Nanobody recognition of a YlbF family regulator

The target was a YlbF family regulator from Eubacterium, possibly a single domain of it. Its site was largely helical, with aromatic side chains set among charged and polar ones.

Target sequence: MSDTPMELARDIVNLIMESESYQRYKSALEQIISTPEQLEKLKEVISLQNEFGKKRLRGEDDFFLERHVSQNYYKLLLDEDMRDFFKYRKELADTFVSVYNTIADESFVKTLGITLS

Starting nanobody sequence: QVQLVESGGGLVQAGGSLRLSCAVSGRTFSRLVVGWFRQAPGKEREFVATITPGGSFTLYADSVKGRFTISRDTAKNMVFLQMNSLKIEDTALYYCAVDRFFGGGPILSPDGVDYWGQGTQVTVSS

This is the structural model for those sequences.
Amino acid sequence: MSDTPMELARDIVNLIMESESYQRYKSALEQIISTPEQLEKLKEVISLQNEFGKKRLRGEDDFFLERHVSQNYYKLLLDEDMRDFFKYRKELADTFVSVYNTIADESFVKTLGITLS
Amino acid sequence: QVQLVESGGGLVQAGGSLRLSCAVSGRTFSRLVVGWFRQAPGKEREFVATITPGGSFTLYADSVKGRFTISRDTAKNMVFLQMNSLKIEDTALYYCAVDRFFGGGPILSPDGVDYWGQGTQVTVSS
Repeated sequence: MSDTPMELARDIVNLIMESESYQRYKSALEQIISTPEQLEKLKEVISLQNEFGKKRLRGEDDFFLERHVSQNYYKLLLDEDMRDFFKYRKELADTFVSVYNTIADESFVKTLGITLS
Repeated sequence: QVQLVESGGGLVQAGGSLRLSCAVSGRTFSRLVVGWFRQAPGKEREFVATITPGGSFTLYADSVKGRFTISRDTAKNMVFLQMNSLKIEDTALYYCAVDRFFGGGPILSPDGVDYWGQGTQVTVSS
């Protein structure tokens, strides 16, 4: 088996996709997809969240957009299936961040021979 | 990482007022959604109030609407809960809570919280 970094990265992705956190995320998403009206609402909110997030990364204050995103996100969270989706999405995102940090810490420490603090 | 320190709790007579404070450490304060939760003995933690990073959206539990006001001071990295017209049923351990991942909106339940404070006790006597 070739062990290129990219091939090994795909193996990591496959293992994460077999995890309980991914399965919960997938199941929650499937619950929302089964209702086209709910799916359209979710798409709208995710698009607004992305727009707001880009502005925040640039240091831009857009209080109208912040309020708009917050109001629409709140309306979604009144639904239990939406609460589950965002909860599991967050848990899965935490898993990816953890893997990324492990790779970065291991590579930097081993290459430079220094302890990250 | 984010650390939260609540203060301002205490004993107060029904009809009185208290102001709770939450000092939020870390350079990301301006990006955090912050909320207050409370827990009475033998009950689950319940949502009280939340405020967005810019302060443009606030939300309150029905049981505290009109009596409690949440606010934030970005220069001081502080969030406040002004509690007026206190009732015996407001007696609880009050927690400051934050969510560092987007949403972009309010924290409505304990499941959406990234970090909790230690809590400050509010006791309302008749």

Numbering ran sequentially along each chain, not by an antibody scheme. The binder's CDR2 loop lay near target Glu66, and CDR3 reached from target Tyr73 to Asp94. All structures and outcomes were computed predictions, not laboratory results. Each candidate carried binder mutations made on the baseline, the best design so far.

The first candidate was p.Ser30Ala + p.Pro53His + p.Asp111Phe. Ser30 and Pro53 had grazed target Arg56, and Asp111 had formed a salt bridge with target Lys87. Under these mutations, predicted affinity went down. No reliable pose emerged to explain why.

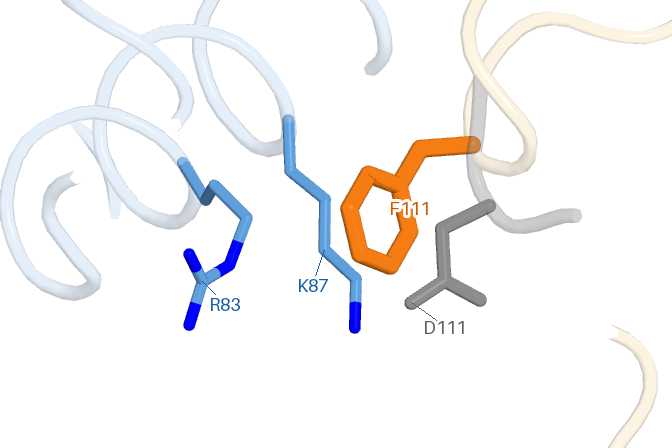
Binder p.Asp111Phe near target Arg83 and Lys87, with the old side chain gray, the new one orange and target residues blue. Dashes in these pictures mark polar contacts in a single prediction; only those that persist from model to model count as bonds in the text.

In p.Ser56Asn + p.Phe102Ala + p.Gly105Tyr, the serine had hydrogen-bonded to target Phe63, Glu66 and Arg67, while the other two made only glancing contacts. The outcome was a less stable modelled complex. Its geometry was uncertain, though asparagine may have fitted the serine's network poorly.

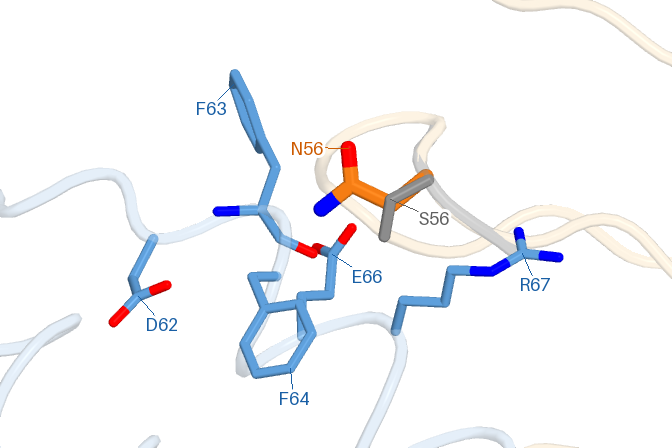
Binder p.Ser56Asn, overlaid on the baseline pose, near target Phe63, Glu66 and Arg67.

The candidate p.Thr52Ile + p.Gly54Leu + p.Asp111Pro altered two hydrogen-bonding partners of target Glu66 and the partner of target Lys87. It was judged likely to be detrimental to binding. No dependable pose resulted, but isoleucine lacks the hydroxyl that threonine can offer a carboxylate.

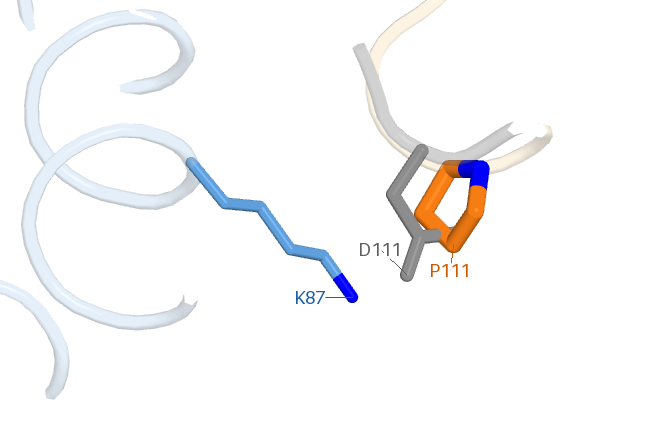
Binder p.Asp111Pro, overlaid on the baseline pose, near target Lys87.

Before p.Gly55Asn + p.Phe102Leu + p.Leu108Val, Gly55 had brushed target Glu66, Phe102 had brushed target Gln49, and Leu108 had rested against target Tyr74 and Leu77. This variant lost predicted affinity. Its placement was unresolved, leaving valine's shorter reach as just one possible cause.

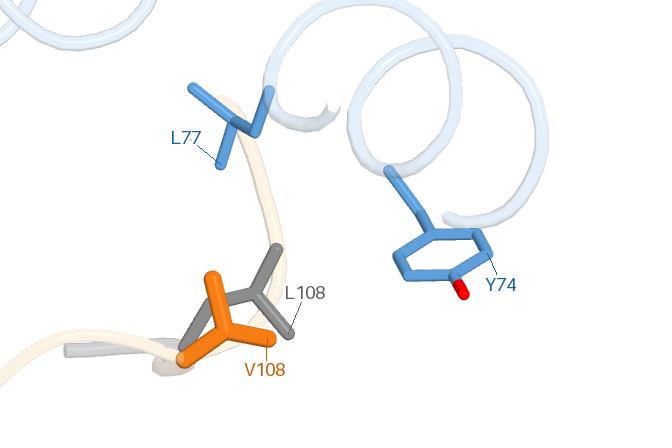
Binder p.Leu108Val, overlaid on the baseline pose, near target Tyr74 and Leu77.

Next, p.Ser56Thr + p.Phe57Tyr + p.Gly105Ala changed the serine bonded to target Glu66, the ring against target Ser70 and Gln71, and a glycine skimming target Tyr73. Modelled binding held steady. Such conservative changes may have preserved the chemistry, although no trustworthy pose confirmed this. The baseline was kept.

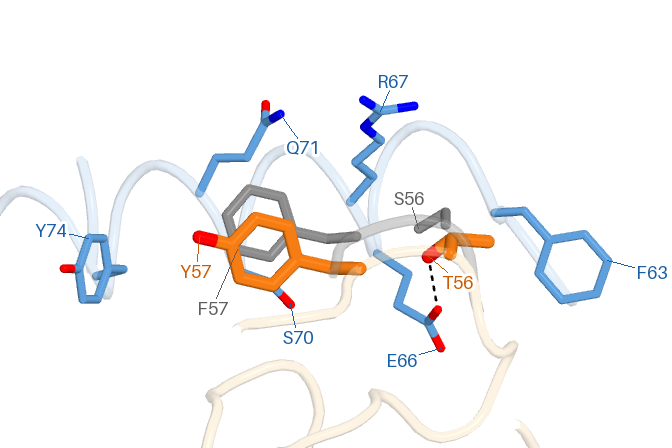
Binder p.Ser56Thr + p.Phe57Tyr near target Phe63, Glu66, Ser70 and Gln71.

With p.Gly55Asn + p.Phe101Trp + p.Pro106Thr, the glycine had lain near target Glu66, the phenylalanine against target Asp94, and the proline against target Ser70 and Tyr73. Expected affinity was lowered relative to the baseline. Without a settled pose, the cause remained open.

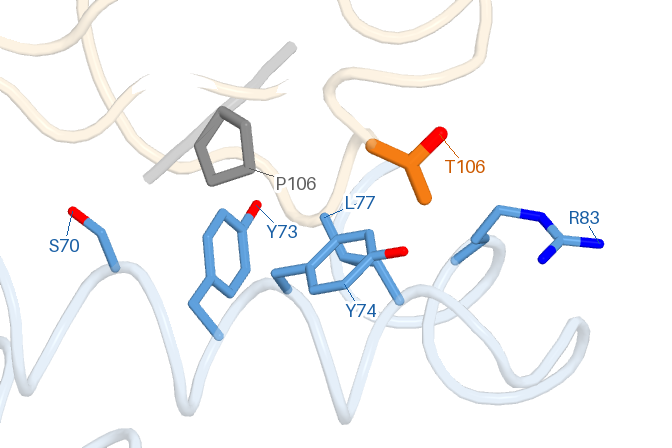
Binder p.Pro106Thr, overlaid on the baseline pose, near target Ser70, Tyr73 and Tyr74.

The single mutation p.Gly104Thr replaced a residue whose backbone bonded to target Ser70. Under it, predicted affinity held steady, and the baseline stayed. Thr104 only grazed target Phe86 and Arg89, while binder Arg31 and Pro106 lost their packing against target Arg56 and Ser70, respectively. The binder apparently shifted without net benefit.

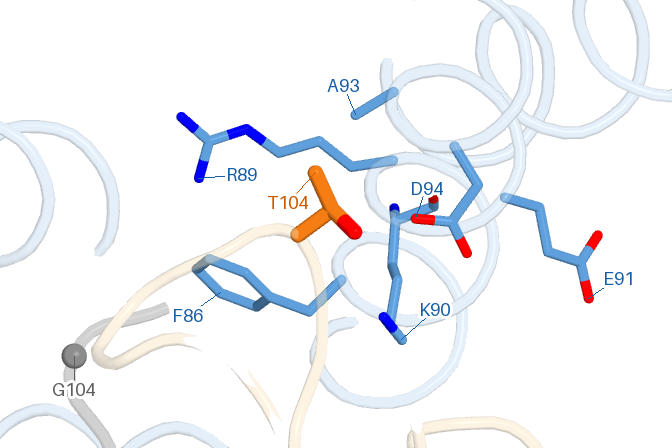
Binder p.Gly104Thr near target Phe86 and Arg89, with the baseline overlaid on the new pose.

The candidate p.Arg31Glu + p.Phe57Glu + p.Phe101Lys changed side chains lying against target Arg56, Ser70 and Asp94, respectively. The computed outcome was a destabilized complex. No firm pose emerged, but exchanging two rings for charges may have cost packing.

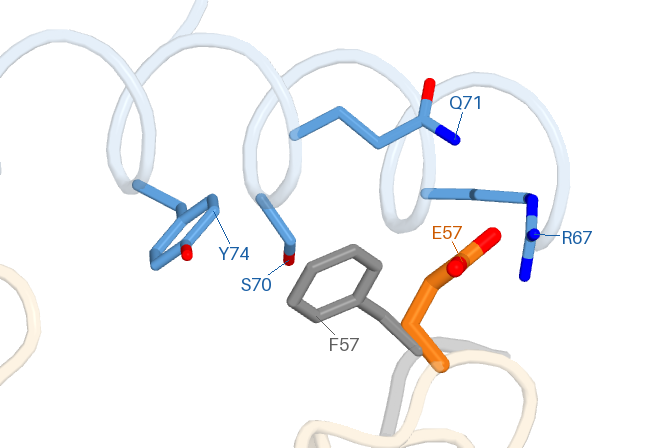
Binder p.Phe57Glu, overlaid on the baseline pose, near target Arg67, Ser70, Gln71 and Tyr74.

In p.Gly54Ser + p.Phe101Gly + p.Asp111Lys, the original residues had engaged target Glu66, Asp94 and Lys87, respectively. The set was predicted to be neutral for binding and was not retained. Ser54 added a hydrogen bond to target Glu66 and met target Phe63, Gly101 made no lasting contact, and Lys111 faced the like charge of target Lys87. Gains may have offset losses, and the salt bridge appeared dispensable here.

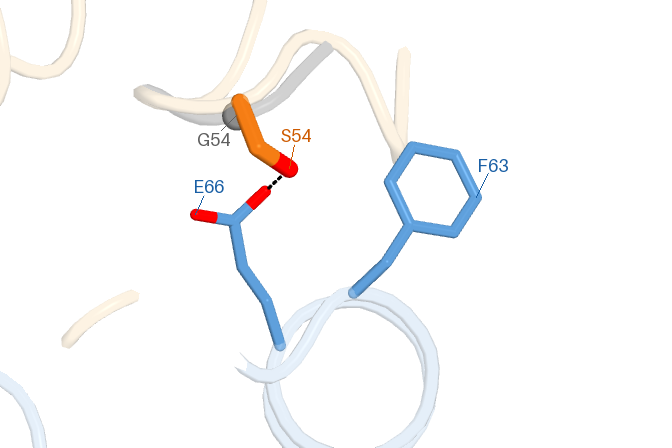
Binder p.Gly54Ser near target Phe63 and Glu66.

Then p.Arg31His + p.Gly54Leu + p.Phe57Lys replaced neighbours of target Arg56, Glu66 and Gln71, respectively. The variant lost modelled affinity. It could not be placed reliably, but both leucine at 54 and a charge at 57 had again accompanied a decline.

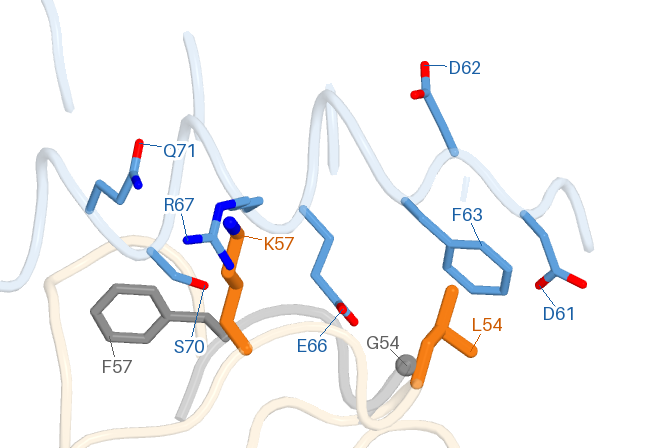
Binder p.Gly54Leu + p.Phe57Lys, overlaid on the baseline pose, near target Phe63, Glu66, Ser70 and Gln71.

The mutation p.Ser56His replaced the serine bonded to target Phe63, Glu66 and Arg67. Predicted binding rose sharply, and this became the baseline. His56 kept its backbone bonds to target Glu66 and Arg67, lay against target Asp61, Phe63 and Glu66, and hydrogen-bonded to that aspartate. The imidazole probably supplied both a flat packing face and a polar group able to reach the target's loop.

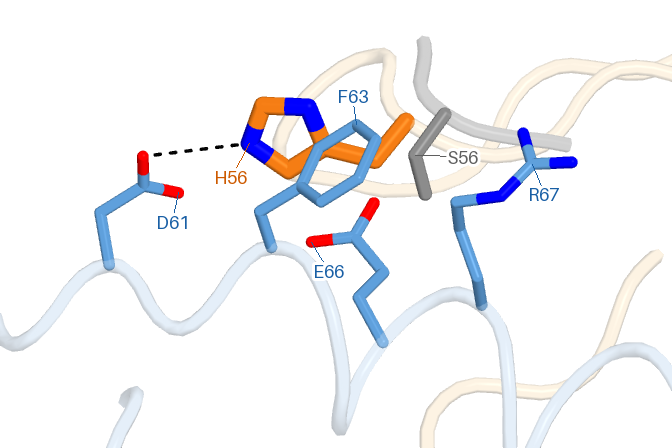
Binder p.Ser56His near target Asp61, Phe63, Glu66 and Arg67.

On that baseline came p.Arg31Leu + p.Gly103Phe + p.Pro106Gly. Arg31 had rested on target Leu57, Gly103 had skimmed target Gln49, and Pro106 had covered target Ser70 and Tyr73. Expected affinity was raised, and all three were carried forward. Leu31 packed against target Arg56 and Phe103 against target Gln49, while the Gly106 backbone bonded to target Tyr73. Binder Phe57 also reached target Tyr74. Added nonpolar surface and a more pliable loop may have shared the credit.

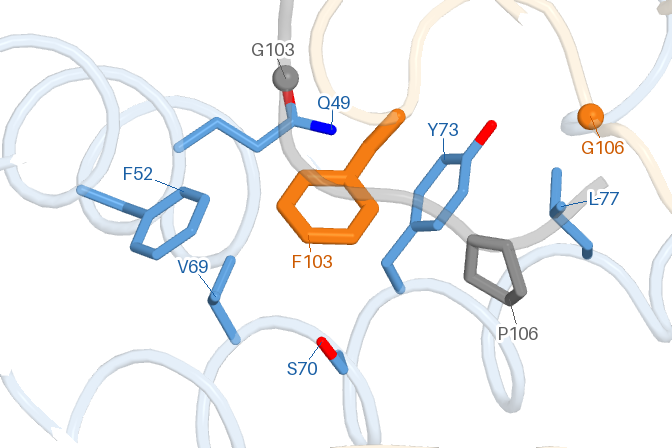
Binder p.Gly103Phe + p.Pro106Gly near target Gln49, Phe52 and Tyr73, with the previous baseline overlaid on the new pose.

Before p.Thr50Phe + p.Phe101Glu + p.Phe102Asp, Thr50 had brushed target Tyr74, Phe101 had lain on target Lys90, and Phe102 on target Gly53 and Arg56. Under these mutations, predicted affinity went down steeply. No credible pose remained. Carboxylates are costly to desolvate and may have replaced the rings poorly despite nearby positive charges, though bulk at 50 could also have contributed.

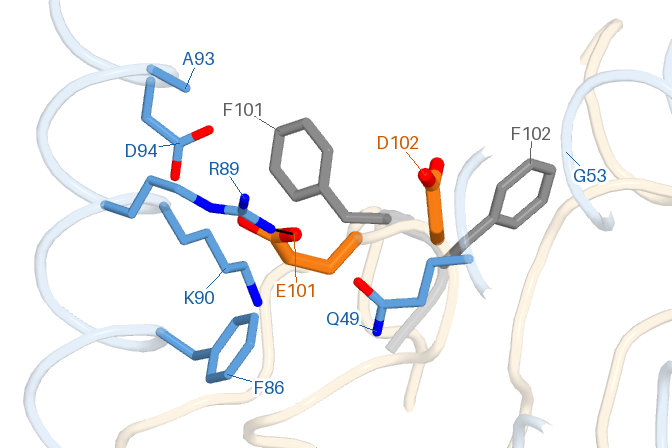
Binder p.Phe101Glu + p.Phe102Asp near target Gln49, Gly53, Lys90 and Asp94.

In p.Phe102Leu + p.Ile107Leu + p.Asp114Asn, the ring had touched target Gly53 and Arg56, the isoleucine had grazed target Tyr74, and the aspartate had paired with target Lys90 close to target Asp94. The outcome was a more stable modelled complex, which became the baseline. Leu102 met target Phe52, Leu107 had no persistent contact, and Asn114 hydrogen-bonded to both target Lys90 and Asp94. Binder Asp99 gained packing with target Lys90, and binder Gly106 a bond to target Tyr74. The neutral amide plausibly relieved charge repulsion, although it was never tested alone.

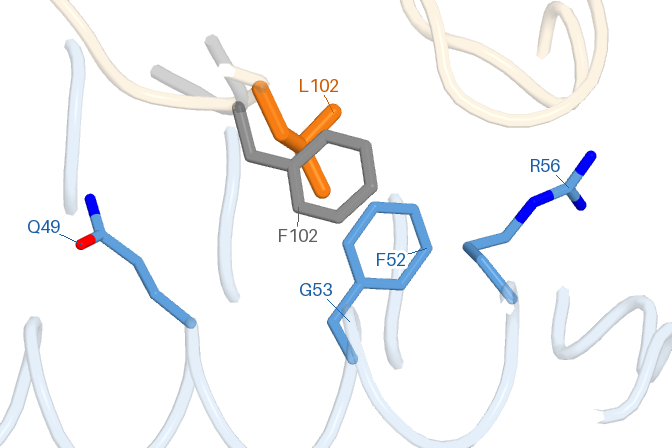
Binder p.Phe102Leu near target Gln49, Phe52, Gly53 and Arg56.

The candidate p.Ser30Ile + p.Gly54Leu + p.Gly104Ile enlarged residues whose backbones bonded to target Arg56, Glu66 and Tyr73, respectively. It was predicted to be strongly detrimental to binding. Ile30 kept its bond, and Leu54 and Ile104 packed widely, but Ile104 lacked the bond to target Tyr73, and binder His56 lost its hold on target Asp61. Leu54, now against that aspartate, may have crowded the histidine out.

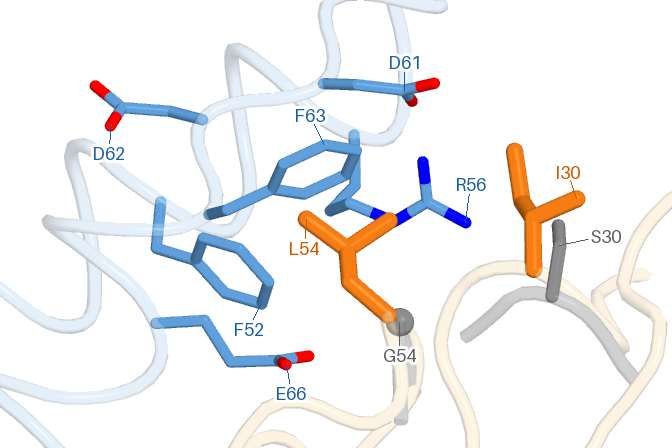
Binder p.Ser30Ile + p.Gly54Leu near target Arg56, Asp61, Phe63 and Glu66.

With p.Phe101Asn + p.Phe103Pro + p.Leu108Ala, Phe101 had covered target Lys90, Ala93, Asp94 and Val97; Phe103, target Gln49, Phe52, Val69 and Tyr73; and Leu108, target Tyr74. The variant lost computed affinity. Pro103 retained only target Gln49, Asn101 and Ala108 made faint contacts, and binder Gly104 and Gly106 lost their bonds to target Tyr73. The lost packing and bonds probably outweighed contacts gained elsewhere.

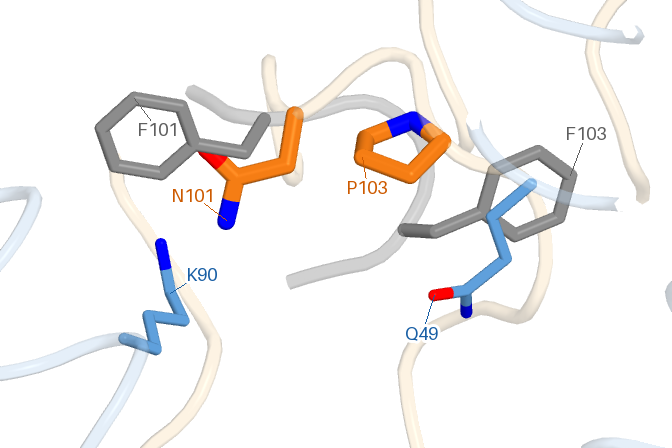
Binder p.Phe101Asn + p.Phe103Pro near target Gln49 and Lys90, with the baseline overlaid on the new pose.

The best design overall was p.Arg31Leu + p.Ser56His + p.Phe102Leu + p.Gly103Phe + p.Pro106Gly + p.Ile107Leu + p.Asp114Asn. Its interface was modelled with confidence, and its predicted binding far exceeded that of the start.

Final sequence: QVQLVESGGGLVQAGGSLRLSCAVSGRTFSLLVVGWFRQAPGKEREFVATITPGGHFTLYADSVKGRFTISRDTAKNMVFLQMNSLKIEDTALYYCAVDRFLFGGGLLSPDGVNYWGQGTQVTVSS

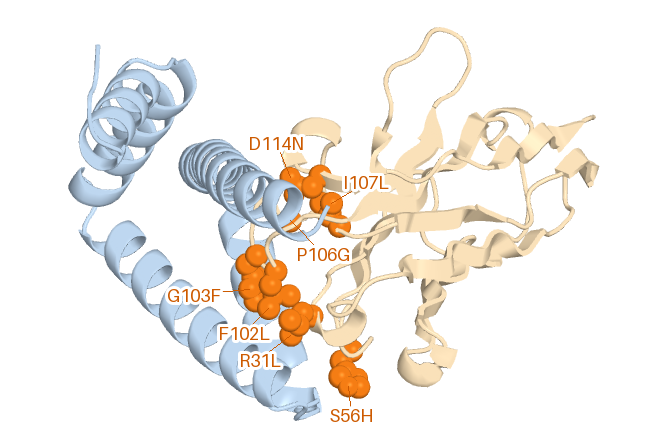
The final complex, with the target pale blue, the binder pale orange and mutated side chains as orange spheres.

In CDR2, the predictions favored histidine at 56 reaching target Asp61, the only gain traced to one mutation. Beside it, Thr52 and the backbone of residues 54 to 56 held target Glu66, and an aromatic ring at 57 covered target Ser70, Gln71 and Tyr74. Elsewhere they favored nonpolar side chains: Leu31 on target Arg56 and Leu57, Phe101 along target Lys90 to Val97, Leu102 and Phe103 around target Phe52, and Leu108 on target Tyr74. Glycines at 104 and 106 offered backbone bonds to target Tyr73, and a neutral amide at 114 suited target Lys90 and Asp94. On the evidence of combined mutations, the predictions disfavored leucine at 54, charges replacing the rings at 57, 101 and 102, and smaller side chains at 108.